The site on 8-oxo-dGTP diphosphatase from Actinomycetes posed the problem of covering a surface rich in proline, tryptophan and alanine while accommodating its exposed backbone groups and scattered polar side chains. The starting design, a 90-residue minibinder, faced this surface with four β-strands.

Target sequence: MSHDLDTCVVAAAIVDDFQRPRRLLAARRTHPAELSGWWELPGGKVDGAESPVDALHRELKEELGIGAELGAEISGPADGLWPLRPGLVMRVWWAMIIEGSPEPLQDHDRICWLGPSEWLNVPWLPSDTAVIAHIIDARRSGSVDHTPDST

Starting binder sequence: MDKIKRGSLAFYEDGKLLAVQIQYDEETGELSFDIQIIDFEKGEYEWFEFTIQNGKVSFLNDDDDEEDYKEVAKKALKKLKELKGIDFFQ

Modelled complex:
């Protein structure tokens, strides 16, 4: 069950505040045809020898025209990773915009800021649904001593 | 005109997260489900895919335990039915 050979996708949970996030940015995909119309956390595949963090910064600039500060990584169930499908895993970071205003420049035809209690109110891709549900549950638990795993 | 309606939902059951993607084809009446089940405590995860058309369920993951697959489908359908008066499909 090694994921070292998997292609890595990086994504950003873009919020208004790292400590008490209230707004979350969602983006609607335009391709491929089978994924068109579904919503996702912005991001993309890691290219060549670039680091995951460099890839995420590149993708956010290319897709949304923004510069971002990255917060903590949001650990998934597979040794910190979020499995997407065979051969493909995702890593997710909290992020805040520090430069620019987001626009759907490529790969997306729509973006939407989801407000409090609205974070599941778009048709997310399955893995993104899992990420969003997980962070909502962790914050509802208060992230106190009885959280089952470290985050 | 796009005849595909899309929705997603998530819920916990028995300490596991079920993340559900549902697609409805208005032309054919087919419902398509893509479900991830995640046990964060054990670091375990599974995928289940199936369709429902004209009351017939067709499973897309041939190597899954058939009984487990039916149980997942039942949970997802029950939860979908509980979402009344909703904008589930968008």
């Amino acid at each position: 069950m090694s994921h070292d050979l998997d292609t890595c996708v990086v994504a950003a949970a873009i919020v208004d505040d790292f400590q008490r996030p209230r707004r979350l940015l969602a983006a609607r995909r335009t391709h491929p045809a089978e994924l068109s119309g579904w919503w996702e956390l912005p991001g993309g595949k890691v290219d060549g020898a670039e680091s995951p963090v460099d890839a995420l910064h590149r993708e956010l600039k290319e897709e949304l025209g923004i510069g971002a500060e990255l917060g903590a990584e949001i650990s998934g169930p597979a040794d910190g990773l979020w499995p997407l499908r065979p051969g493909l895993v995702m890593r997710v970071w909290w992020a805040m915009i520090i430069e620019g205003s987001p626009e759907p420049l490529q790969d997306h035809d729509r973006i939407c800021w989801l407000g409090p209690s609205e974070w599941l109110n778009v048709p997310w891709l399955p893995s993104d649904t899992a990420v969003i549900a997980h962070i909502i549950d962790a914050r509802r638990s208060g992230s106190v001593d009885h959280t089952p795993d470290s985050t | 005109m796009d005849k595909i309606k899309r929705g997603s939902l998530a819920f916990y059951e028995d300490g596991k997260l079920l993340a559900v993607q549902i697609q409805y084809d208005e032309e054919t009446g087919e419902l398509s489900f893509d479900i991830q089940i995640i046990d964060f405590e054990k670091g375990e995860y599974e995928w289940f895919e199936f369709t429902i058309q004209n009351g017939k369920v067709s499973f897309l993951n041939d190597d899954d335990d058939e009984e487990d697959y039916k149980e997942v489908a039942k949970k997802a359908l029950k939860k979908l039915k509980e979402l009344k008066g909703i904008d589930f499909f968008q």

All structures and effects were obtained by computation, and none was measured experimentally. Each step was applied to the best design so far and compared with it.

### Step 1: Leu17Phe

Leu17Phe seemed to diminish predicted affinity greatly. Leu17, on binder strand 2, had rested against Ala130 and Ala133 of a target helix. The variant could not be placed reliably on the target, so its contacts were unknown, but the ring may have been too bulky for so close an approach. Leucine was retained.

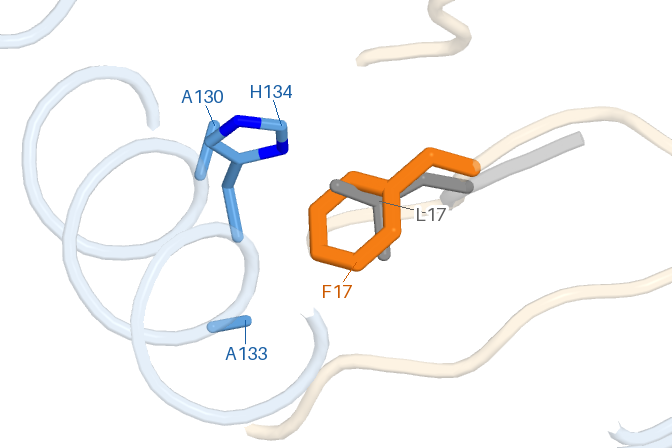
Leu17Phe beside target Ala130, Ala133 and His134, with the old side chain in gray, the new one in orange and target residues in blue. Here and below, any dashes link polar atoms that lie close in one sampled model; the discussion ignores those that don't recur across predictions.

### Step 2: Ser8Pro + Ala10Arg + Ala19Ile

The binder carrying Ser8Pro + Ala10Arg + Ala19Ile was predicted to fall far short of the starting design. On strand 1, Ser8 had hydrogen-bonded to the backbone of target Val122 and Trp124, and Ala10 had grazed Thr129 and Ala133. Ala19, on strand 2, had lain against target Thr129 and Ala130. No dependable binding mode emerged. Proline may have distorted the strand, or the larger side chains may have crowded the target helix. All three were discarded.

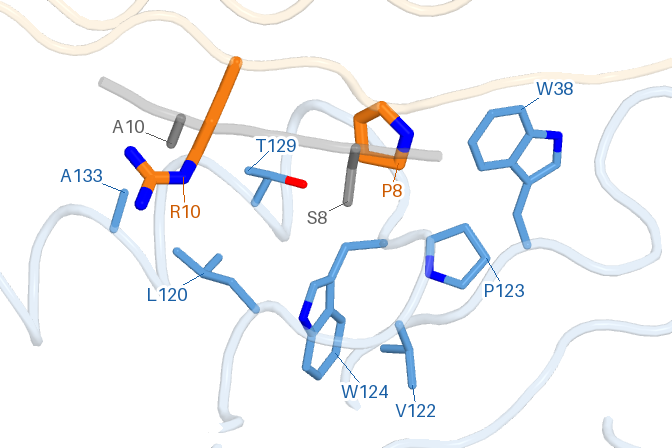
Ser8Pro and Ala10Arg with target Val122, Pro123, Trp124, Thr129 and Ala133.

### Step 3: Gln21Met

With Gln21Met, computed binding came out stronger than for the starting design. Both side chains at this strand 2 position contacted target Trp38 and Pro126. Because the partners were unchanged, the gain probably reflected chemistry: methionine has a similar reach to glutamine but buries no polar amide against these rings. Met21 was carried forward.

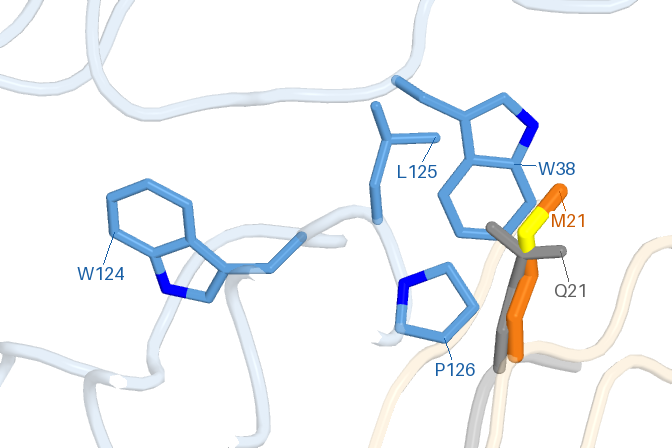
Gln21Met among target Trp38, Trp124, Leu125 and Pro126.

### Step 4: Arg6Lys + Asp34Glu + Gln36Leu

Arg6Lys + Asp34Glu + Gln36Leu appeared to enhance modelled affinity. On strand 1, Lys6 kept arginine's contacts with target Gly37, Trp38 and Pro123 but lost its hydrogen bond to the Ser36 backbone. On strand 3, Glu34 and Leu36 remained against target Pro126, and Leu36 exchanged glutamine's hydrogen bond to target Ser127 for contact with Pro83.

Elsewhere, binder Met21 reached target Leu125, binder Ile38 reached target Trp82, and binder Trp47 left target Arg85 for Pro126. Broader nonpolar contact plausibly outweighed the lost hydrogen bonds, although no single substitution could be credited. All three were carried forward.

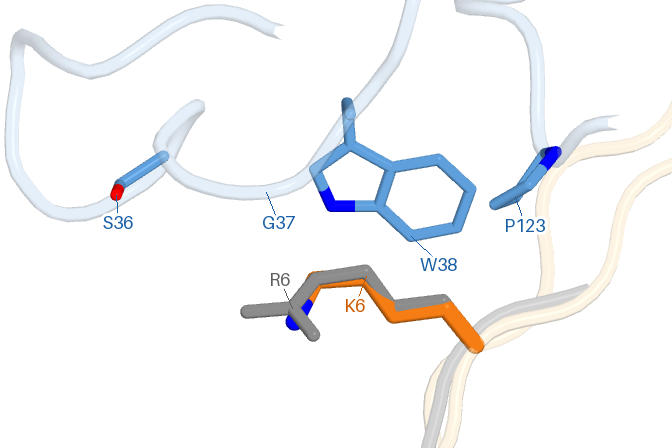
Arg6Lys beside target Ser36, Gly37, Trp38 and Pro123.

### Step 5: Gln23Leu + Ile38Tyr + Tyr45Ile

The Gln23Leu + Ile38Tyr + Tyr45Ile binder was predicted to underperform the best design so far by a wide margin. Leu23, on strand 2, still touched target Trp38 but could not hydrogen-bond to it. Tyr38, on strand 3, added contacts with target Pro83 and Ala130 and a hydrogen bond to the Pro83 backbone, while Ile45, on strand 4, lost target Ala78.

Binder Ala10 and Tyr12 gained interactions, but Leu17, Ala19 and Met21 lost target Ala133, Thr129 and Leu125, respectively. This suggested that local gains had come at the cost of unseating strand 2. The set was rejected.

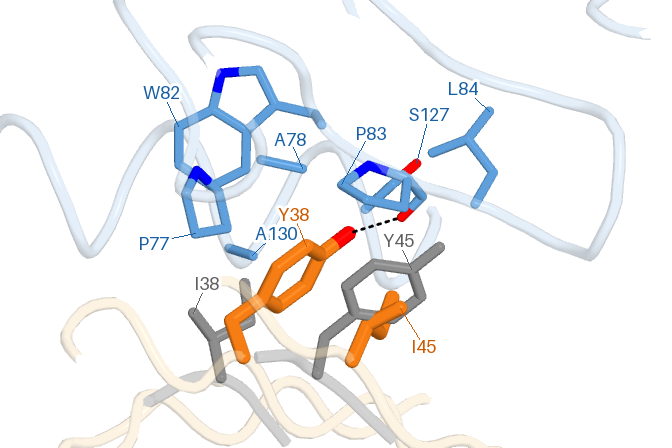
Ile38Tyr and Tyr45Ile with target Pro77, Ala78, Trp82, Pro83 and Ala130.

### Step 6: Ser8Ala + Glu34Asp + Trp47Phe

With Ser8Ala + Glu34Asp + Trp47Phe, predicted binding was about equal to that of the best design so far. Ala8 stayed against target Pro123 and Trp124 without serine's hydrogen bonds, and Asp34 only brushed target Pro126. Phe47, on strand 4, kept target Leu84 and traded Pro126 for Pro83 and Arg85. The serine hydroxyl was apparently dispensable, or else compensated for, perhaps by a new hydrogen bond from binder Tyr12 to target Asp137. None of the substitutions was kept.

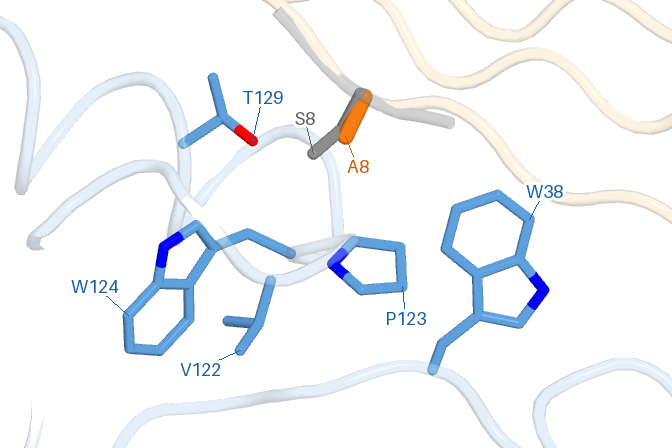
Ser8Ala near target Val122, Pro123 and Trp124.

### Step 7: Lys6Phe

Lys6Phe seemed to lower computed affinity. The ring met the same target residues as lysine: Gly37, Trp38 and Pro123. However, binder Met21 lost target Leu125, and hydrogen bonds disappeared between binder Gln23 and target Trp38 and between Lys84, on the binder helix, and the target Leu120 backbone. A rigid ring may have fitted less readily than a flexible, charged chain. Lysine was retained.

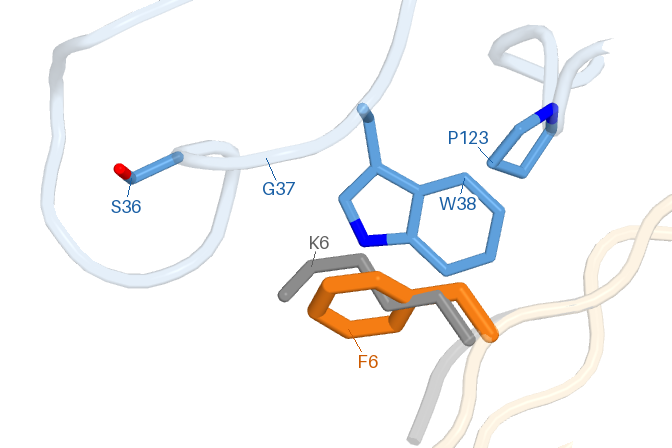
Lys6Phe next to target Ser36, Gly37, Trp38 and Pro123.

### Step 8: Gly7Arg + Tyr12Arg + Trp47Phe

The binder with Gly7Arg + Tyr12Arg + Trp47Phe underperformed the best design so far in the predictions. On strand 1, Arg7 had little more to do with target Trp38 and Pro123 than glycine had, whereas Arg12 replaced tyrosine's packing against target Asp137 with a salt bridge. Phe47 made the same contacts as in step 6. An exposed ion pair may have repaid little of the lost aromatic contact, but the cause was not isolated. The set was dropped.

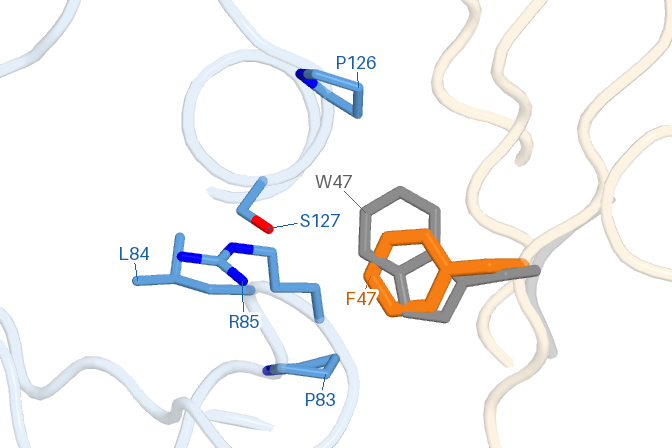
Trp47Phe with target Pro83, Leu84, Arg85 and Pro126.

### Step 9: Leu17Val

With Leu17Val, modelled binding came out much weaker than for the best design so far. The shorter valine lost target Ala130 and scarcely reached Ala133, and binder Gln23 lost its hydrogen bond to target Trp38. Together with step 1, this implied a narrow size requirement, with leucine spanning the gap to the helix without overfilling it. Leu17 stayed.

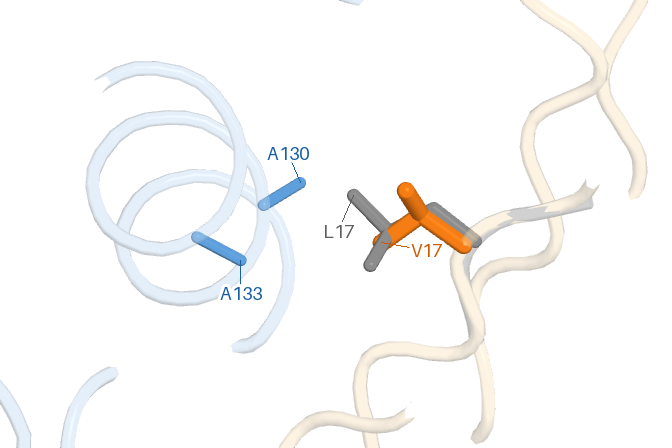
Leu17Val opposite target Ala130 and Ala133.

### Step 10: Trp47Phe

Trp47Phe alone appeared to leave predicted affinity intact. The smaller ring again kept target Leu84 and exchanged Pro126 for Pro83 and Arg85, while binder Gln23 lost its packing against target Trp38. Either aromatic residue seemed adequate here, which pointed to one or both arginines as the liability in step 8. Tryptophan was retained.

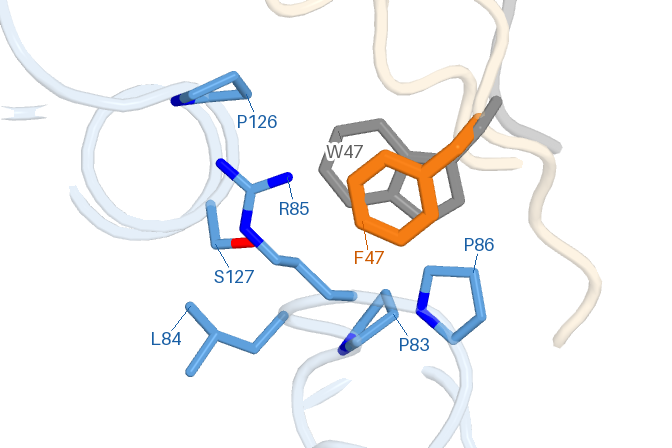
Trp47Phe alongside target Pro83, Leu84, Arg85, Pro86 and Pro126.

### Step 11: Glu34Asp

The Glu34Asp binder was computed to perform like the best design so far. Both acids contacted target Pro126, and binder Tyr12 gained a hydrogen bond to target Asp137. This indifference to chain length suggested that the gain in step 4 owed more to Arg6Lys, Gln36Leu or both. Glu34 remained.

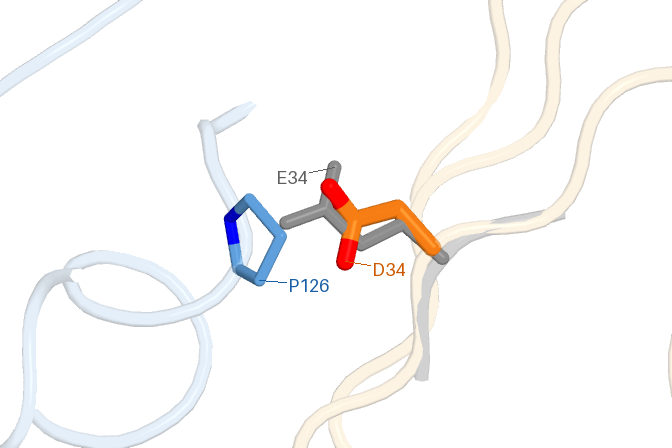
Glu34Asp beside target Pro126.

### Step 12: Ser8Leu + Phe40Lys + Gly43Met

With Ser8Leu + Phe40Lys + Gly43Met, predicted binding was far weaker than for the best design so far. Leu8 lost the hydrogen bonds to the target backbone and lay against target Leu120, Trp124 and Thr129. Phe40, in a binder loop, had nestled among target Pro77, Trp82 and His134, whereas lysine offered only a hydrogen bond to His134. Met43, on strand 4, made closer contact with target Pro77, and binder Gln23 and Lys84 lost their hydrogen bonds. Loss of the ring and crowding at position 8 were both plausible causes. The set was discarded.

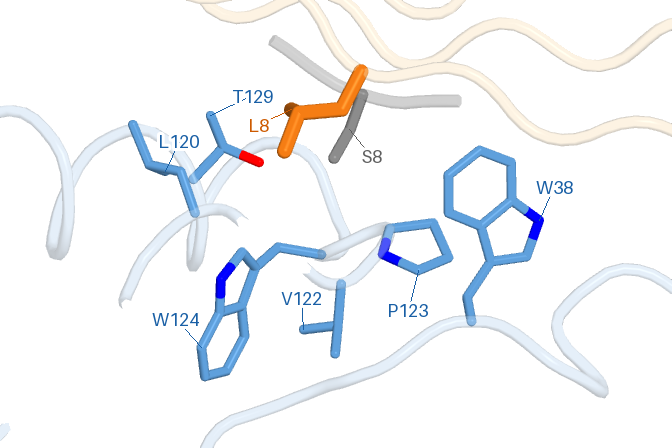
Ser8Leu among target Leu120, Val122, Pro123, Trp124 and Thr129.

### Step 13: Leu9Ser

Leu9Ser seemed to reduce modelled affinity. Neither side chain at this strand 1 position made more than marginal contact with target Thr129, so direct contacts did not explain the result. Binder Gln23 and Lys84 again lost their hydrogen bonds, possibly because leucine had supported the binder's own fold. Serine was not adopted.

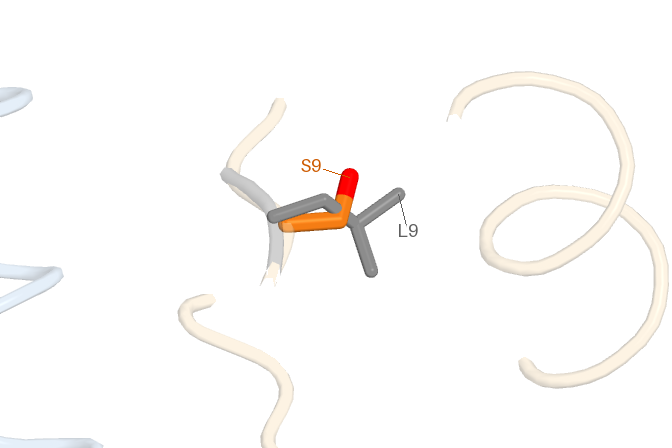
Leu9Ser, with no target residue near enough to be drawn.

### Step 14: Leu9Ile

The Leu9Ile binder was predicted to match the best design so far. Isoleucine likewise only skimmed target Thr129, and no other contact changed. Tolerance of isoleucine but not serine was consistent with a hydrophobic, structural role for this position. Leucine was kept.

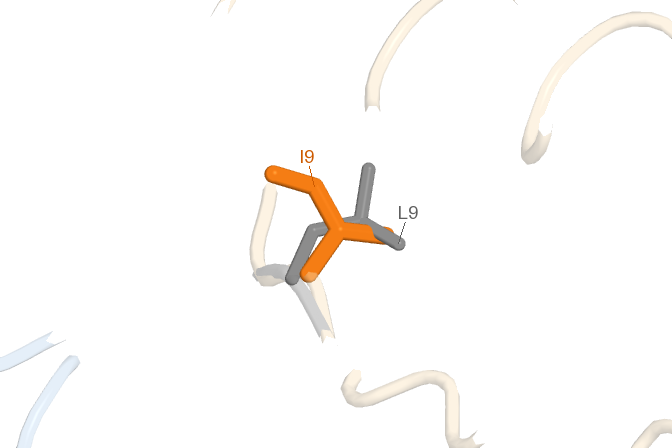
Leu9Ile, with no target residue within drawing distance.

### Step 15: Tyr12Leu

With Tyr12Leu, computed binding came out weaker than for the best design so far. Leucine hardly reached target Asp137, against which tyrosine had rested. Binder Gln90 gained a hydrogen bond to the target Asn121 backbone, but those from binder Gln23 and Lys84 were lost. The long, flat tyrosine probably covered this edge of the site better, and it was retained.

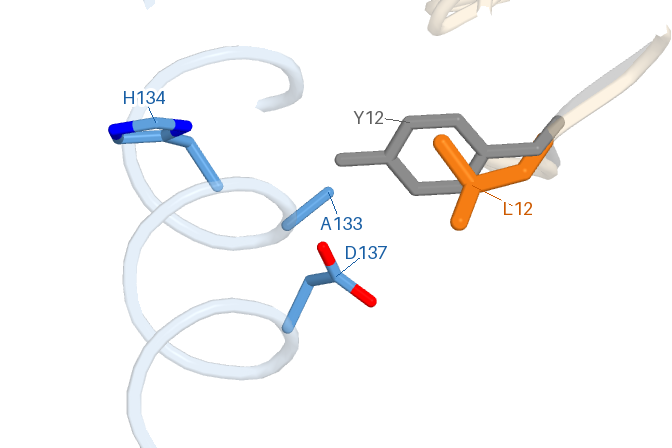
Tyr12Leu near target Ala133, His134 and Asp137.

### Final design and preferences of the site

The best design overall arose in step 4 and carried Arg6Lys + Gln21Met + Asp34Glu + Gln36Leu. It was predicted to bind far better than the starting design, and its interface was modelled with confidence.

Final binder sequence: MDKIKKGSLAFYEDGKLLAVMIQYDEETGELSFEILIIDFEKGEYEWFEFTIQNGKVSFLNDDDDEEDYKEVAKKALKKLKELKGIDFFQ

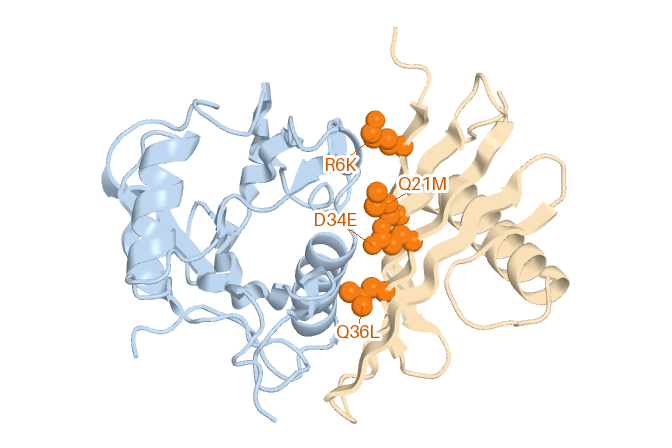
The final complex, with the target in pale blue, the binder in pale orange and side chains that differ from the start as orange spheres.

The predictions favored closely fitted nonpolar side chains across the binder's sheet. The evidence was clearest for Leu17 against target Ala130 and Ala133, and for Met21 against target Trp38 and Pro126. Binder Leu36, Ile38, Phe40 and Tyr45 covered the region around target Pro77, Trp82 and Pro83, although these were varied only in combinations.

Elsewhere on the binder, the predictions favored lysine over phenylalanine at position 6, tyrosine at 12, a branched hydrophobic residue at 9 and, less certainly, a small residue at 8. Either acid served at 34, and tryptophan or phenylalanine at 47. They argued against resizing Leu17, placing serine at 9 and, tentatively, trading aromatic packing at 12 or 40 for isolated polar interactions. The hydrogen bonds from binder Gln23 and Lys84 were often absent in poorer designs and appeared worth preserving.